The target is a carbohydrate kinase PfkB domain-containing protein from Actinomycetota.

Target sequence: MAVGNLDECEIATGVREPRACAEALIEAGVELAVVKQGPKGVLAVHRDGTTAEVPPVPVEVVNGLGAGDAFGGSLCHGLLAGWELERTMRYANAAGALVASRLACSSAMPTLDEVEDLVARG

Starting minibinder sequence: SERLVRSYFRSLARRIIRDARRNGVDPREAFERTYRGMSRFQLNDDEIEALEEFREIFEELLN

Predicted structure:
């Protein structure tokens, strides 16, 4: 499984177009490729042909610190729960966006309800 | 699936170790920061077990 932003995926594959990048990862032996596109959302491609394109969450980014970890943890939650790929990607993207849009000074962690509310909007 | 989660943890552990060494940061401190960030939500028993497996994979690759 490979998870990365466009810069990381371009380094790994030699291409920047998100679909071509994900498909190159699949051809290299990756089972699930996840390309984080920032303002353009998230693309996920499974070896079996299943694809999820998740739109960006409309939040103002305040601090990106910890957003990737929240994405990864929420990704694991959806995979362990047996969710469909699109649902898992929407959840992980929303969790990352929630963290990126909050100031670190209060150390408030998003609740499951806050993530689900954001997914519902988006 | 548990298989995809283990595959993700292995890739992530390799990245943590590589980046920590490149930046002169203790790989274990970098791991603990990631671990805390990934466990932001209330965890069920399966998630707790999976995160403990992530730690085992990290320690295996660090050595």
């Amino acid at each position: 499984m490979a998870v990365g932003n466009l810069d990381e995926c371009e380094i790994a594959t030699g291409v920047r177009e998100p679909r071509a990048c994900a498909e190159a990862l699949i051809e290299a032996g990756v089972e699930l490729a996840v390309v984080k596109q920032g303002p353009k959302g998230v693309l996920a491609v499974h070896r079996d042909g299943t694809t999820a394109e998740v739109p960006p969450v409309p939040v103002e980014v305040v601090n990106g610190l910890g957003a990737g970890d929240a994405f990864g943890g929420s990704l694991c939650h959806g995979l362990l729960a047996g969710w469909e790929l699109e649902r898992t990607m929407r959840y992980a993207n929303a969790a990352g966006a929630l963290v990126a849009s909050r100031l670190a000074c209060s150390s408030a962690m998003p609740t499951l309800d806050e993530v689900e509310d954001l997914v519902a909007r988006g | 699936s548990e298989r995809l989660v283990r595959s993700y943890f292995r890739s992530l552990a390799r990245r943590i170790i590589r980046d920590a060494r490149r930046n002169g940061v203790d790989p274990r401190e970098a791991f603990e920061r990631t671990y805390r960030g990934m466990s932001r939500f209330q965890l069920n028993d399966d998630e707790i077990e999976a995160l403990e497996e992530f730690r085992e994979i990290f320690e295996e690759l660090l050595n």

All structures and outcomes here are computed from models of the binding interface, not measured.

Design 1. Binder Arg15, in helix 1, hydrogen-bonds to the backbone of target Val3. Assume Arg15Tyr is introduced. Is binding predicted to drop?

Result: Yes, it is predicted to drop sharply. Tyr15 hydrogen-bonds to target Glu8 instead, while binder Tyr8 loses target Cys76 and binder Met38 gains target Gly72. Flexible, positive arginine probably suits this backbone and the nearby acid better than a rigid ring. The starting sequence remains the incumbent, the best design so far and the basis for the next.

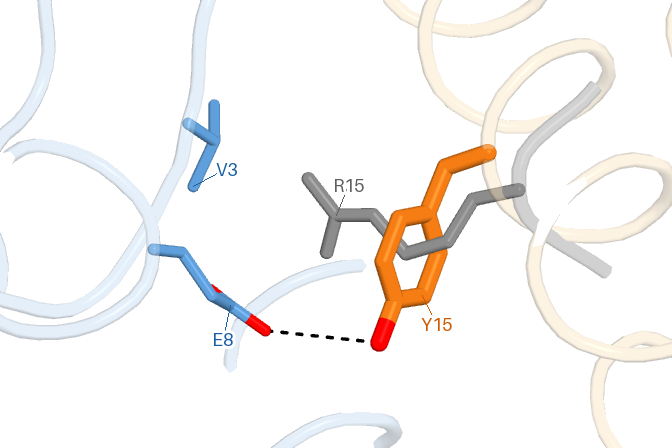
Arg15Tyr beside target Val3 and Glu8, with the old side chain gray, the new one orange and target residues blue. Each close-up shows one of several predicted models, with close polar atoms joined by dashes; the description keeps to bonds found in a majority of the models.

Design 2. In binder helix 1, Arg3 forms a salt bridge with target Glu31, Val5 rests against target Leu79 and Leu80, and Phe9 against target Cys76. Can Arg3His+Val5Ala+Phe9Ala be regarded as beneficial for predicted binding?

Result: No, it is predicted to be highly detrimental. The binder can no longer be placed reliably. Losing charge pairing and hydrophobic bulk could explain this, but the replacements cannot be judged separately.

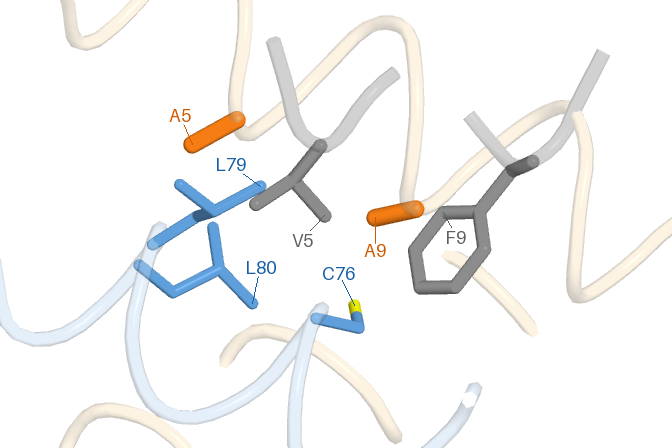
Val5Ala and Phe9Ala with target Cys76, Leu79 and Leu80.

Design 3. Binder Gly37, in helix 2, only grazes target Asp69 and Ala70. Could you say whether Gly37Lys is a favourable change for predicted binding?

Result: No, the prediction is unfavourable. Lys37 makes a salt bridge with target Asp69, but binder Met38 loses target Asp69 and Gly73, and binder Phe41 trades target Ala95 for Gly73. The charge pair seems not to repay the disturbed packing.

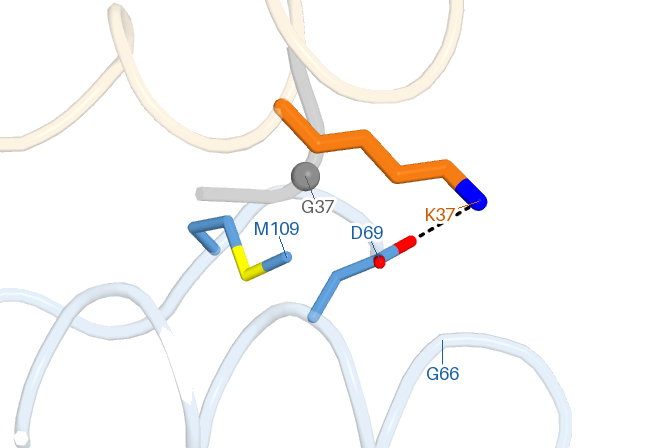
Gly37Lys with target Gly66, Asp69 and Met109.

Design 4. In helix 1, binder Leu4 nestles against target Glu31, Leu32 and Leu79, and binder Ser7 hydrogen-bonds to the backbone of target Met1. In helix 2, binder Arg40 lies against target Val99 and Met109. Should you expect Leu4His+Ser7Phe+Arg40Phe to boost binding?

Result: No, expect a steep decline. No dependable bound arrangement emerges. The new rings may fit these sites poorly, though none can be singled out.

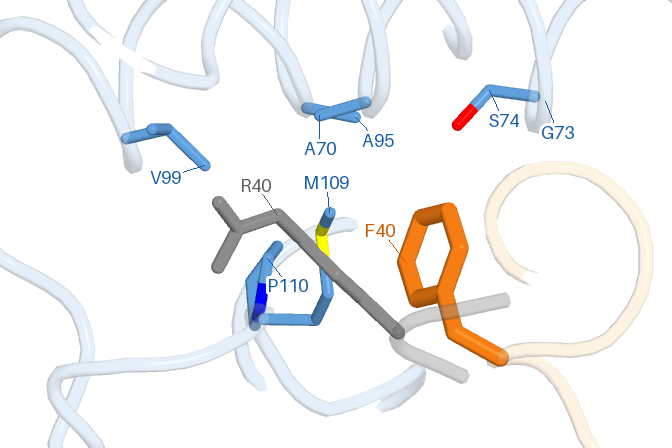
Arg40Phe with target residues including Ala95, Val99 and Met109.

Design 5. Binder Arg40 contacts target Val99 and Met109, while binder Leu43, in a loop, has no lasting partner on the target. Binder Glu47, in helix 3, hydrogen-bonds to target His77 and touches target Leu80. Would the binder be predicted to bind better or worse after Arg40Pro+Leu43Gln+Glu47Asp?

Result: Better, by prediction, and all three replacements enter the incumbent. Gln43 hydrogen-bonds to target His77 and Tyr91 and touches target Leu112. Pro40 retains target Met109, Asp47 keeps the bond to His77, and binder Met38 and Phe41 gain packing along target Gly72 to Ser74. The glutamine's amide plausibly supplies bonds that leucine cannot, but the credit belongs to the set.

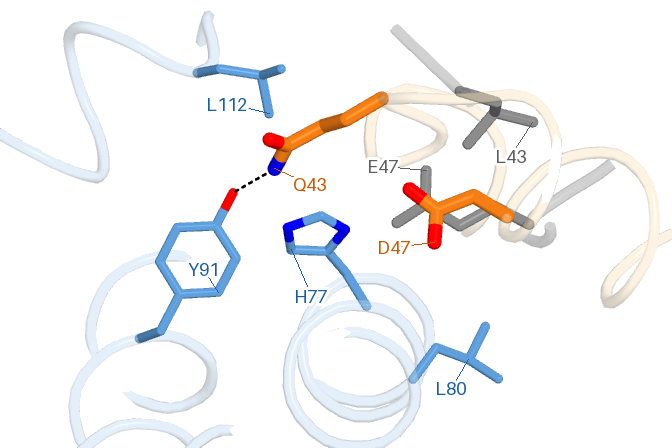
Glu47Asp and Leu43Gln with target His77, Leu80, Tyr91 and Leu112.

Design 6. Binder Thr34, in helix 2, leans on target Asp69. Does Thr34Ser do anything to predicted binding at all?

Result: Not really, it is predicted to be neutral and is not kept. Ser34 hydrogen-bonds to Asp69, perhaps offsetting the packing lost with threonine's methyl group.

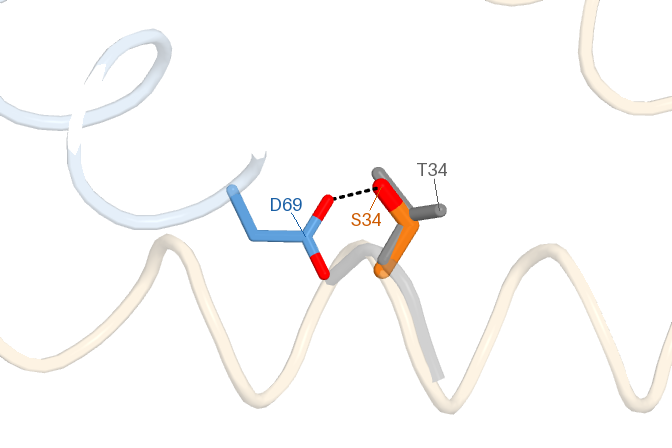
Thr34Ser beside target Asp69.

Design 7. Binder Pro40, in helix 2, sits against target Met109. Assume Pro40Met is introduced. Is binding predicted to drop?

Result: No, it is predicted to stay level, and the incumbent keeps proline. Met40 also contacts Met109, suggesting that either nonpolar side chain serves. Binder Ser11 gains a hydrogen bond to the backbone of target Met1, while binder Gln43 loses its bond to target His77.

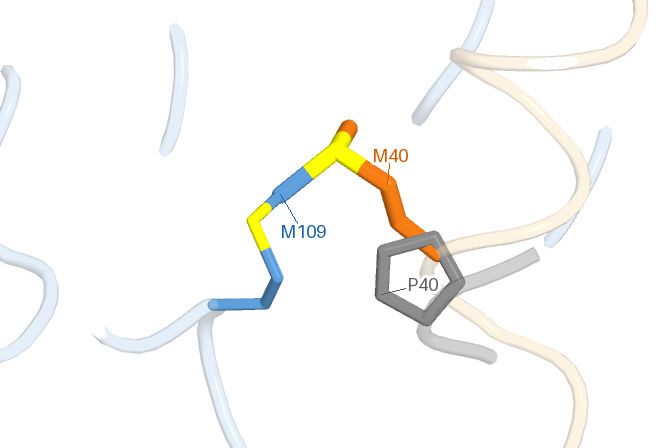
Pro40Met beside target Met109.

Design 8. Binder Gly37 skims target Asp69, Ala70 and Met109, and its helix 2 neighbour Met38 lies across target Asp69, Gly72 and Gly73. Binder Gln43 bonds to target His77 and Tyr91. Can Gly37Lys+Met38Leu+Gln43Asn be regarded as beneficial for predicted binding?

Result: No, it is modelled as detrimental. Lys37 pairs with Asp69, but Leu38 loses the target glycines and Asn43 keeps only target Leu112. Binder Tyr8, Arg15 and Thr34 also shed contacts. Branched leucine and shorter asparagine may lack the necessary reach, although Gly37Lys is already unfavourable alone.

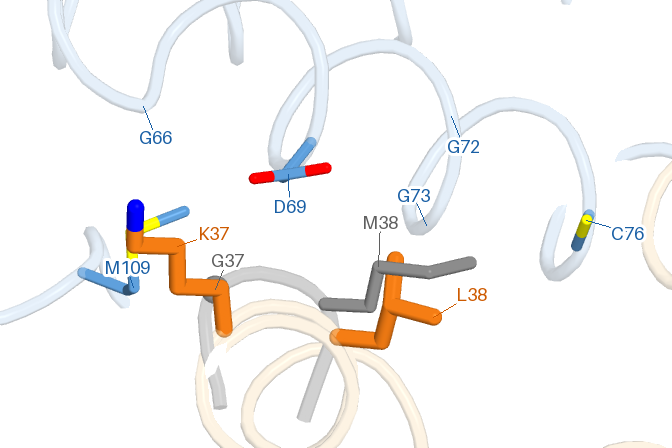
Met38Leu and Gly37Lys with target residues including Asp69, Gly72, Gly73 and Met109.

Design 9. Binder Leu4, in helix 1, fits among target Glu31, Leu32 and Leu79. Could you say whether Leu4Phe is a favourable change for predicted binding?

Result: No, the prediction is strongly unfavourable. The model finds no convincing placement for the binder. Since phenylalanine is also hydrophobic, its larger size or flat shape is the likely problem.

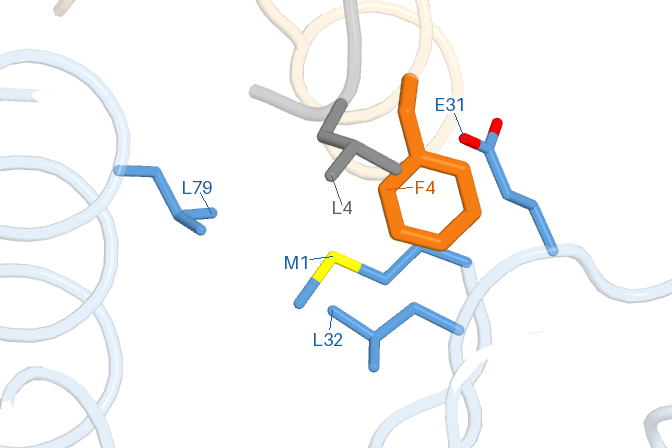
Leu4Phe laid onto the incumbent's pose, with target Met1, Glu31, Leu32 and Leu79.

Design 10. Ser1, at the binder's tip, shares a backbone-to-backbone hydrogen bond with target Leu79. Should you expect Ser1Phe to boost binding?

Result: No, expect a large decline. Phe1 touches target Leu79 and Gly82, but the backbone bond disappears. Binder Tyr8 also loses target Leu75, and binder Met38 loses target Gly72. Accommodating the ring may pull the backbone out of position.

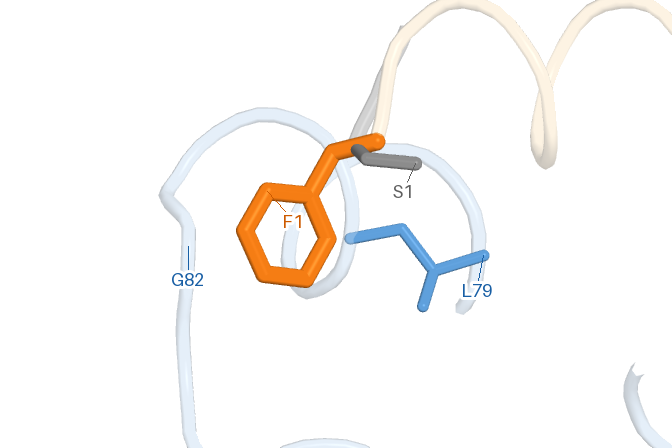
Ser1Phe with target Leu79 and Gly82.

Design 11. Binder Thr34 rests on target Asp69. Would the binder be predicted to bind better or worse after Thr34Arg?

Result: Neither, predicted binding is similar, so threonine stays. Arg34 adds a salt bridge with Asp69, while binder Phe41 loses target Ser74. The cost of ordering and partly dehydrating a long charged side chain may cancel the gain.

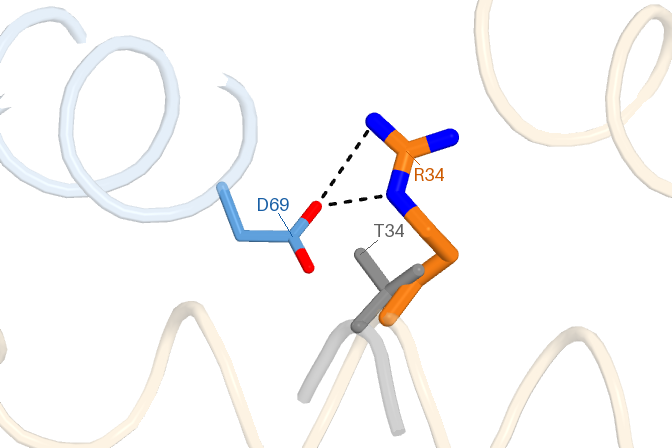
Thr34Arg beside target Asp69.

Design 12. Binder Asp46, in helix 3, just brushes target Leu80. Does Asp46Glu do anything to predicted binding at all?

Result: Not really, it is computed to be neutral, and the incumbent stands. The longer Glu46 settles against Leu80, but an acidic side chain probably gains little from touching a hydrophobic one.

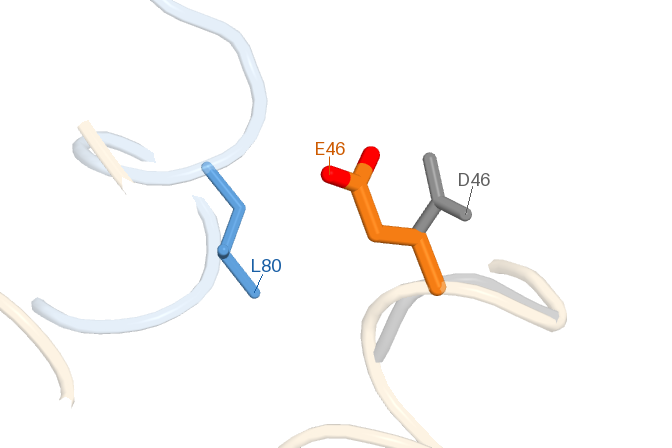
Asp46Glu beside target Leu80.

Design 13. Binder Ser1 bonds through its backbone to target Leu79. Assume Ser1Ile is introduced. Is binding predicted to drop?

Result: Yes, a large drop is predicted. Ile1 loses the bond and hardly meets Leu79. As with phenylalanine, a bulky hydrophobic side chain appears to disfavour the backbone geometry that serine allows.

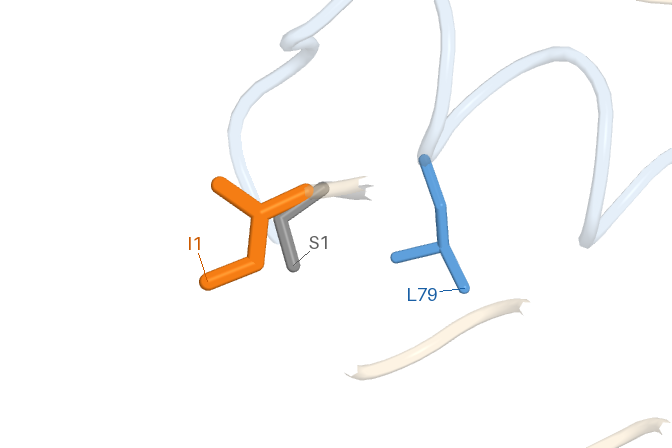
Ser1Ile beside target Leu79.

Design 14. Binder Phe9 covers target Cys76, binder Gly37 lightly contacts target Asp69, Ala70 and Met109, and binder Asp47 hydrogen-bonds to target His77. Can Phe9His+Gly37Ile+Asp47Asn be regarded as beneficial for predicted binding?

Result: No, it is predicted to be very detrimental. With all three helices altered, the complex is too uncertain for contacts to be read. Added polarity at binder position 9, crowding at 37 and lost charge at 47 are all possible causes.

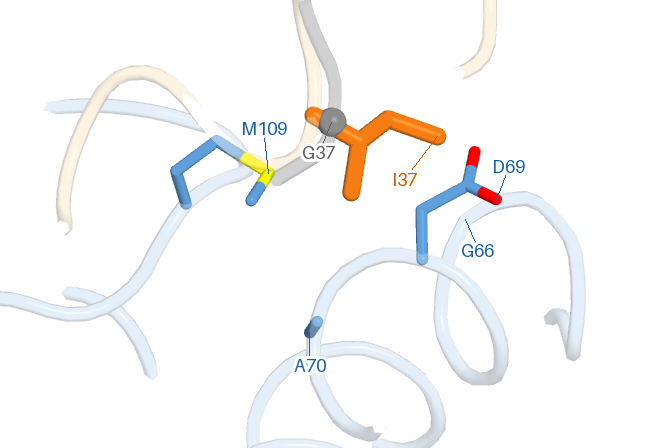
Gly37Ile laid onto the incumbent's pose, with target Gly66, Asp69, Ala70 and Met109.

Design 15. Binder Asp47, in helix 3, both touches and hydrogen-bonds to target His77. Could you say whether Asp47Gly is a favourable change for predicted binding?

Result: No, it is predicted to be unfavourable. Gly47 merely grazes target Leu80, and binder Gln43 also loses its bond to His77. Binder Gln42 gains a bond to the backbone of target Gly73, apparently too little to compensate. Glycine may also loosen the helix.

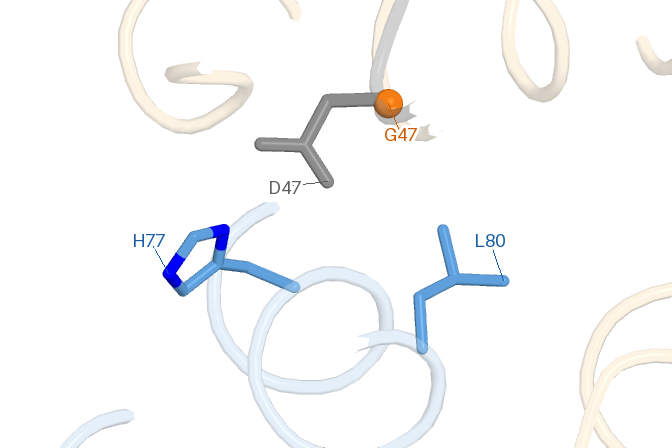
Asp47Gly with target His77 and Leu80.

Design 16. Binder Val5 contacts target Cys76, Leu79 and Leu80, binder Ser7 bonds to the backbone of target Met1, and binder Met38 covers target Asp69, Gly72 and Gly73. Should you expect Val5Tyr+Ser7Leu+Met38Arg to boost binding?

Result: No, expect a severe decline. The modelled binder has no trustworthy position. Crowding, a lost hydroxyl and a charge in a close-packed site could each contribute.

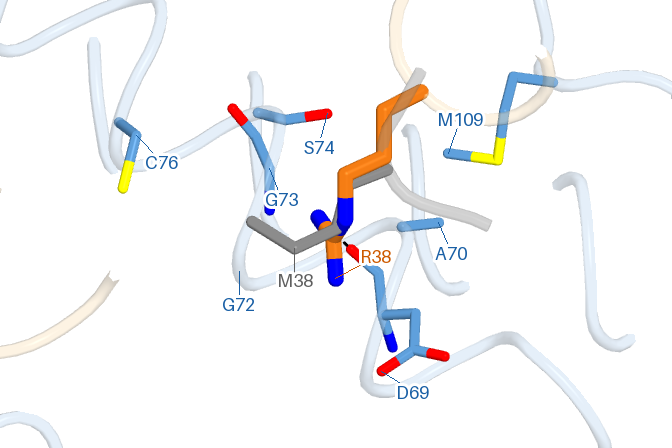
Met38Arg with target residues including Asp69, Gly72, Gly73 and Cys76.

Design 17. Binder Met38 lies along the target helix at Asp69, Gly72 and Gly73. Would the binder be predicted to bind better or worse after Met38Lys?

Result: Much worse, according to the prediction. Lys38 leaves that surface and only brushes target Met109. Binder Gln43 loses its bonds to target His77 and Tyr91, and binder Tyr8 loses target Leu75. The glycines probably form a shallow hollow that suits methionine but not a charge, even with Asp69 nearby.

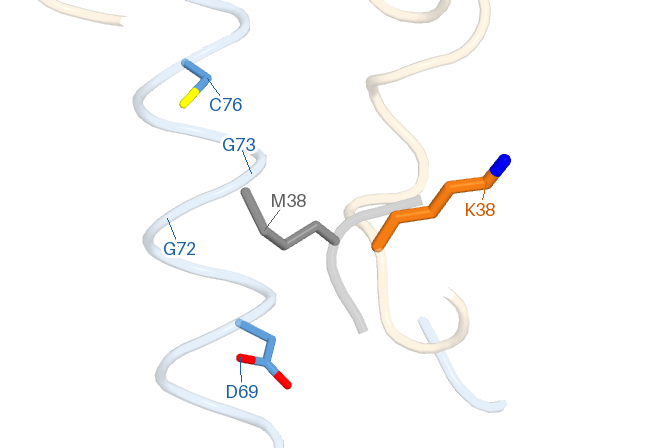
Met38Lys with target Asp69, Gly72, Gly73 and Cys76.

Design 18. Binder Gln42, in the loop after helix 2, makes no persistent contact with the target. Does Gln42Ala do anything to predicted binding at all?

Result: Yes, it is predicted to strengthen binding, and it joins the incumbent. Ala42 likewise has no regular partner, and binder Thr34 loses target Asp69, so the contacts do not explain the gain. An effect on loop shape is possible.

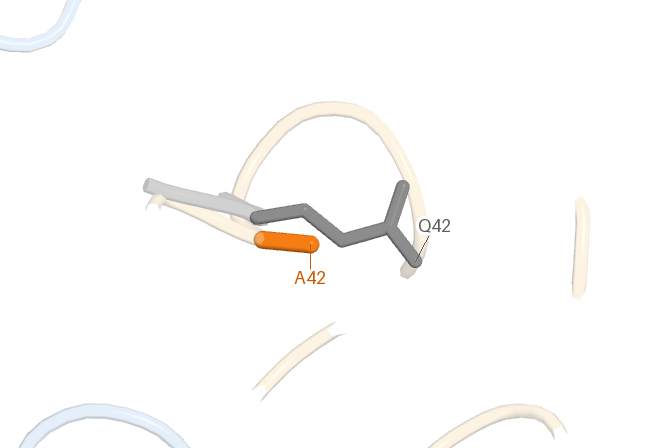
Gln42Ala, with no target residue close enough to be drawn.

The best design overall carries Arg40Pro+Gln42Ala+Leu43Gln+Glu47Asp. It is predicted to bind far better than the start, with a confidently modelled interface.

Final sequence: SERLVRSYFRSLARRIIRDARRNGVDPREAFERTYRGMSPFAQNDDDIEALEEFREIFEELLN

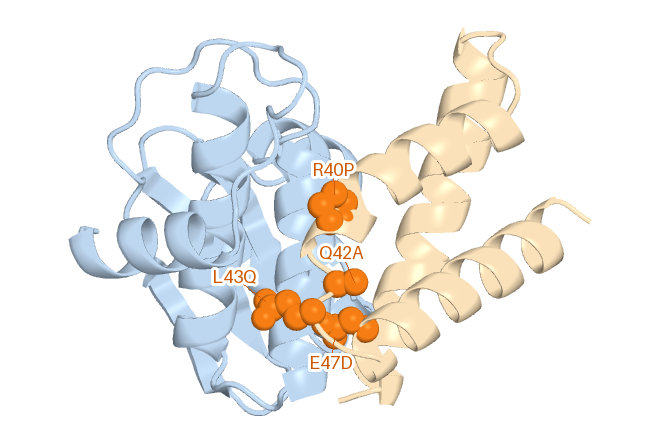
The final complex, with the target pale blue, the binder pale orange and side chains that differ from the start as orange spheres.

The predictions favour a binder whose first helix lays Leu4, Val5, Tyr8 and Phe9 over the hydrophobic surface around target Leu32, Leu75, Cys76, Leu79 and Leu80. Polar contacts border this patch. A small binder Ser1 allows the backbone bond to target Leu79, binder Arg3 pairs with target Glu31, binder Ser7 and Ser11 bond to the backbone of target Met1, and binder Arg15 reaches target Val3 and Glu8.

Further along the binder, they favour uncharged, flexible Met38 over target Gly72 and Gly73, with tiny Gly37 beside it and aromatic Phe41 against target Ala95, Met109 and Pro110. Proline or methionine serves at binder position 40, and alanine is preferred to glutamine at 42. Binder Gln43 and Asp47 supply hydrogen-bonding groups for target His77, with the glutamine also reaching target Tyr91.

The predictions argue against bulky hydrophobic residues at binder position 1, phenylalanine at 4, tyrosine at 15, lysine at 37 or 38, and glycine at 47. Positions 34 and 46 tolerate the replacements tried without benefiting, so a new contact alone is no reason to expect tighter binding.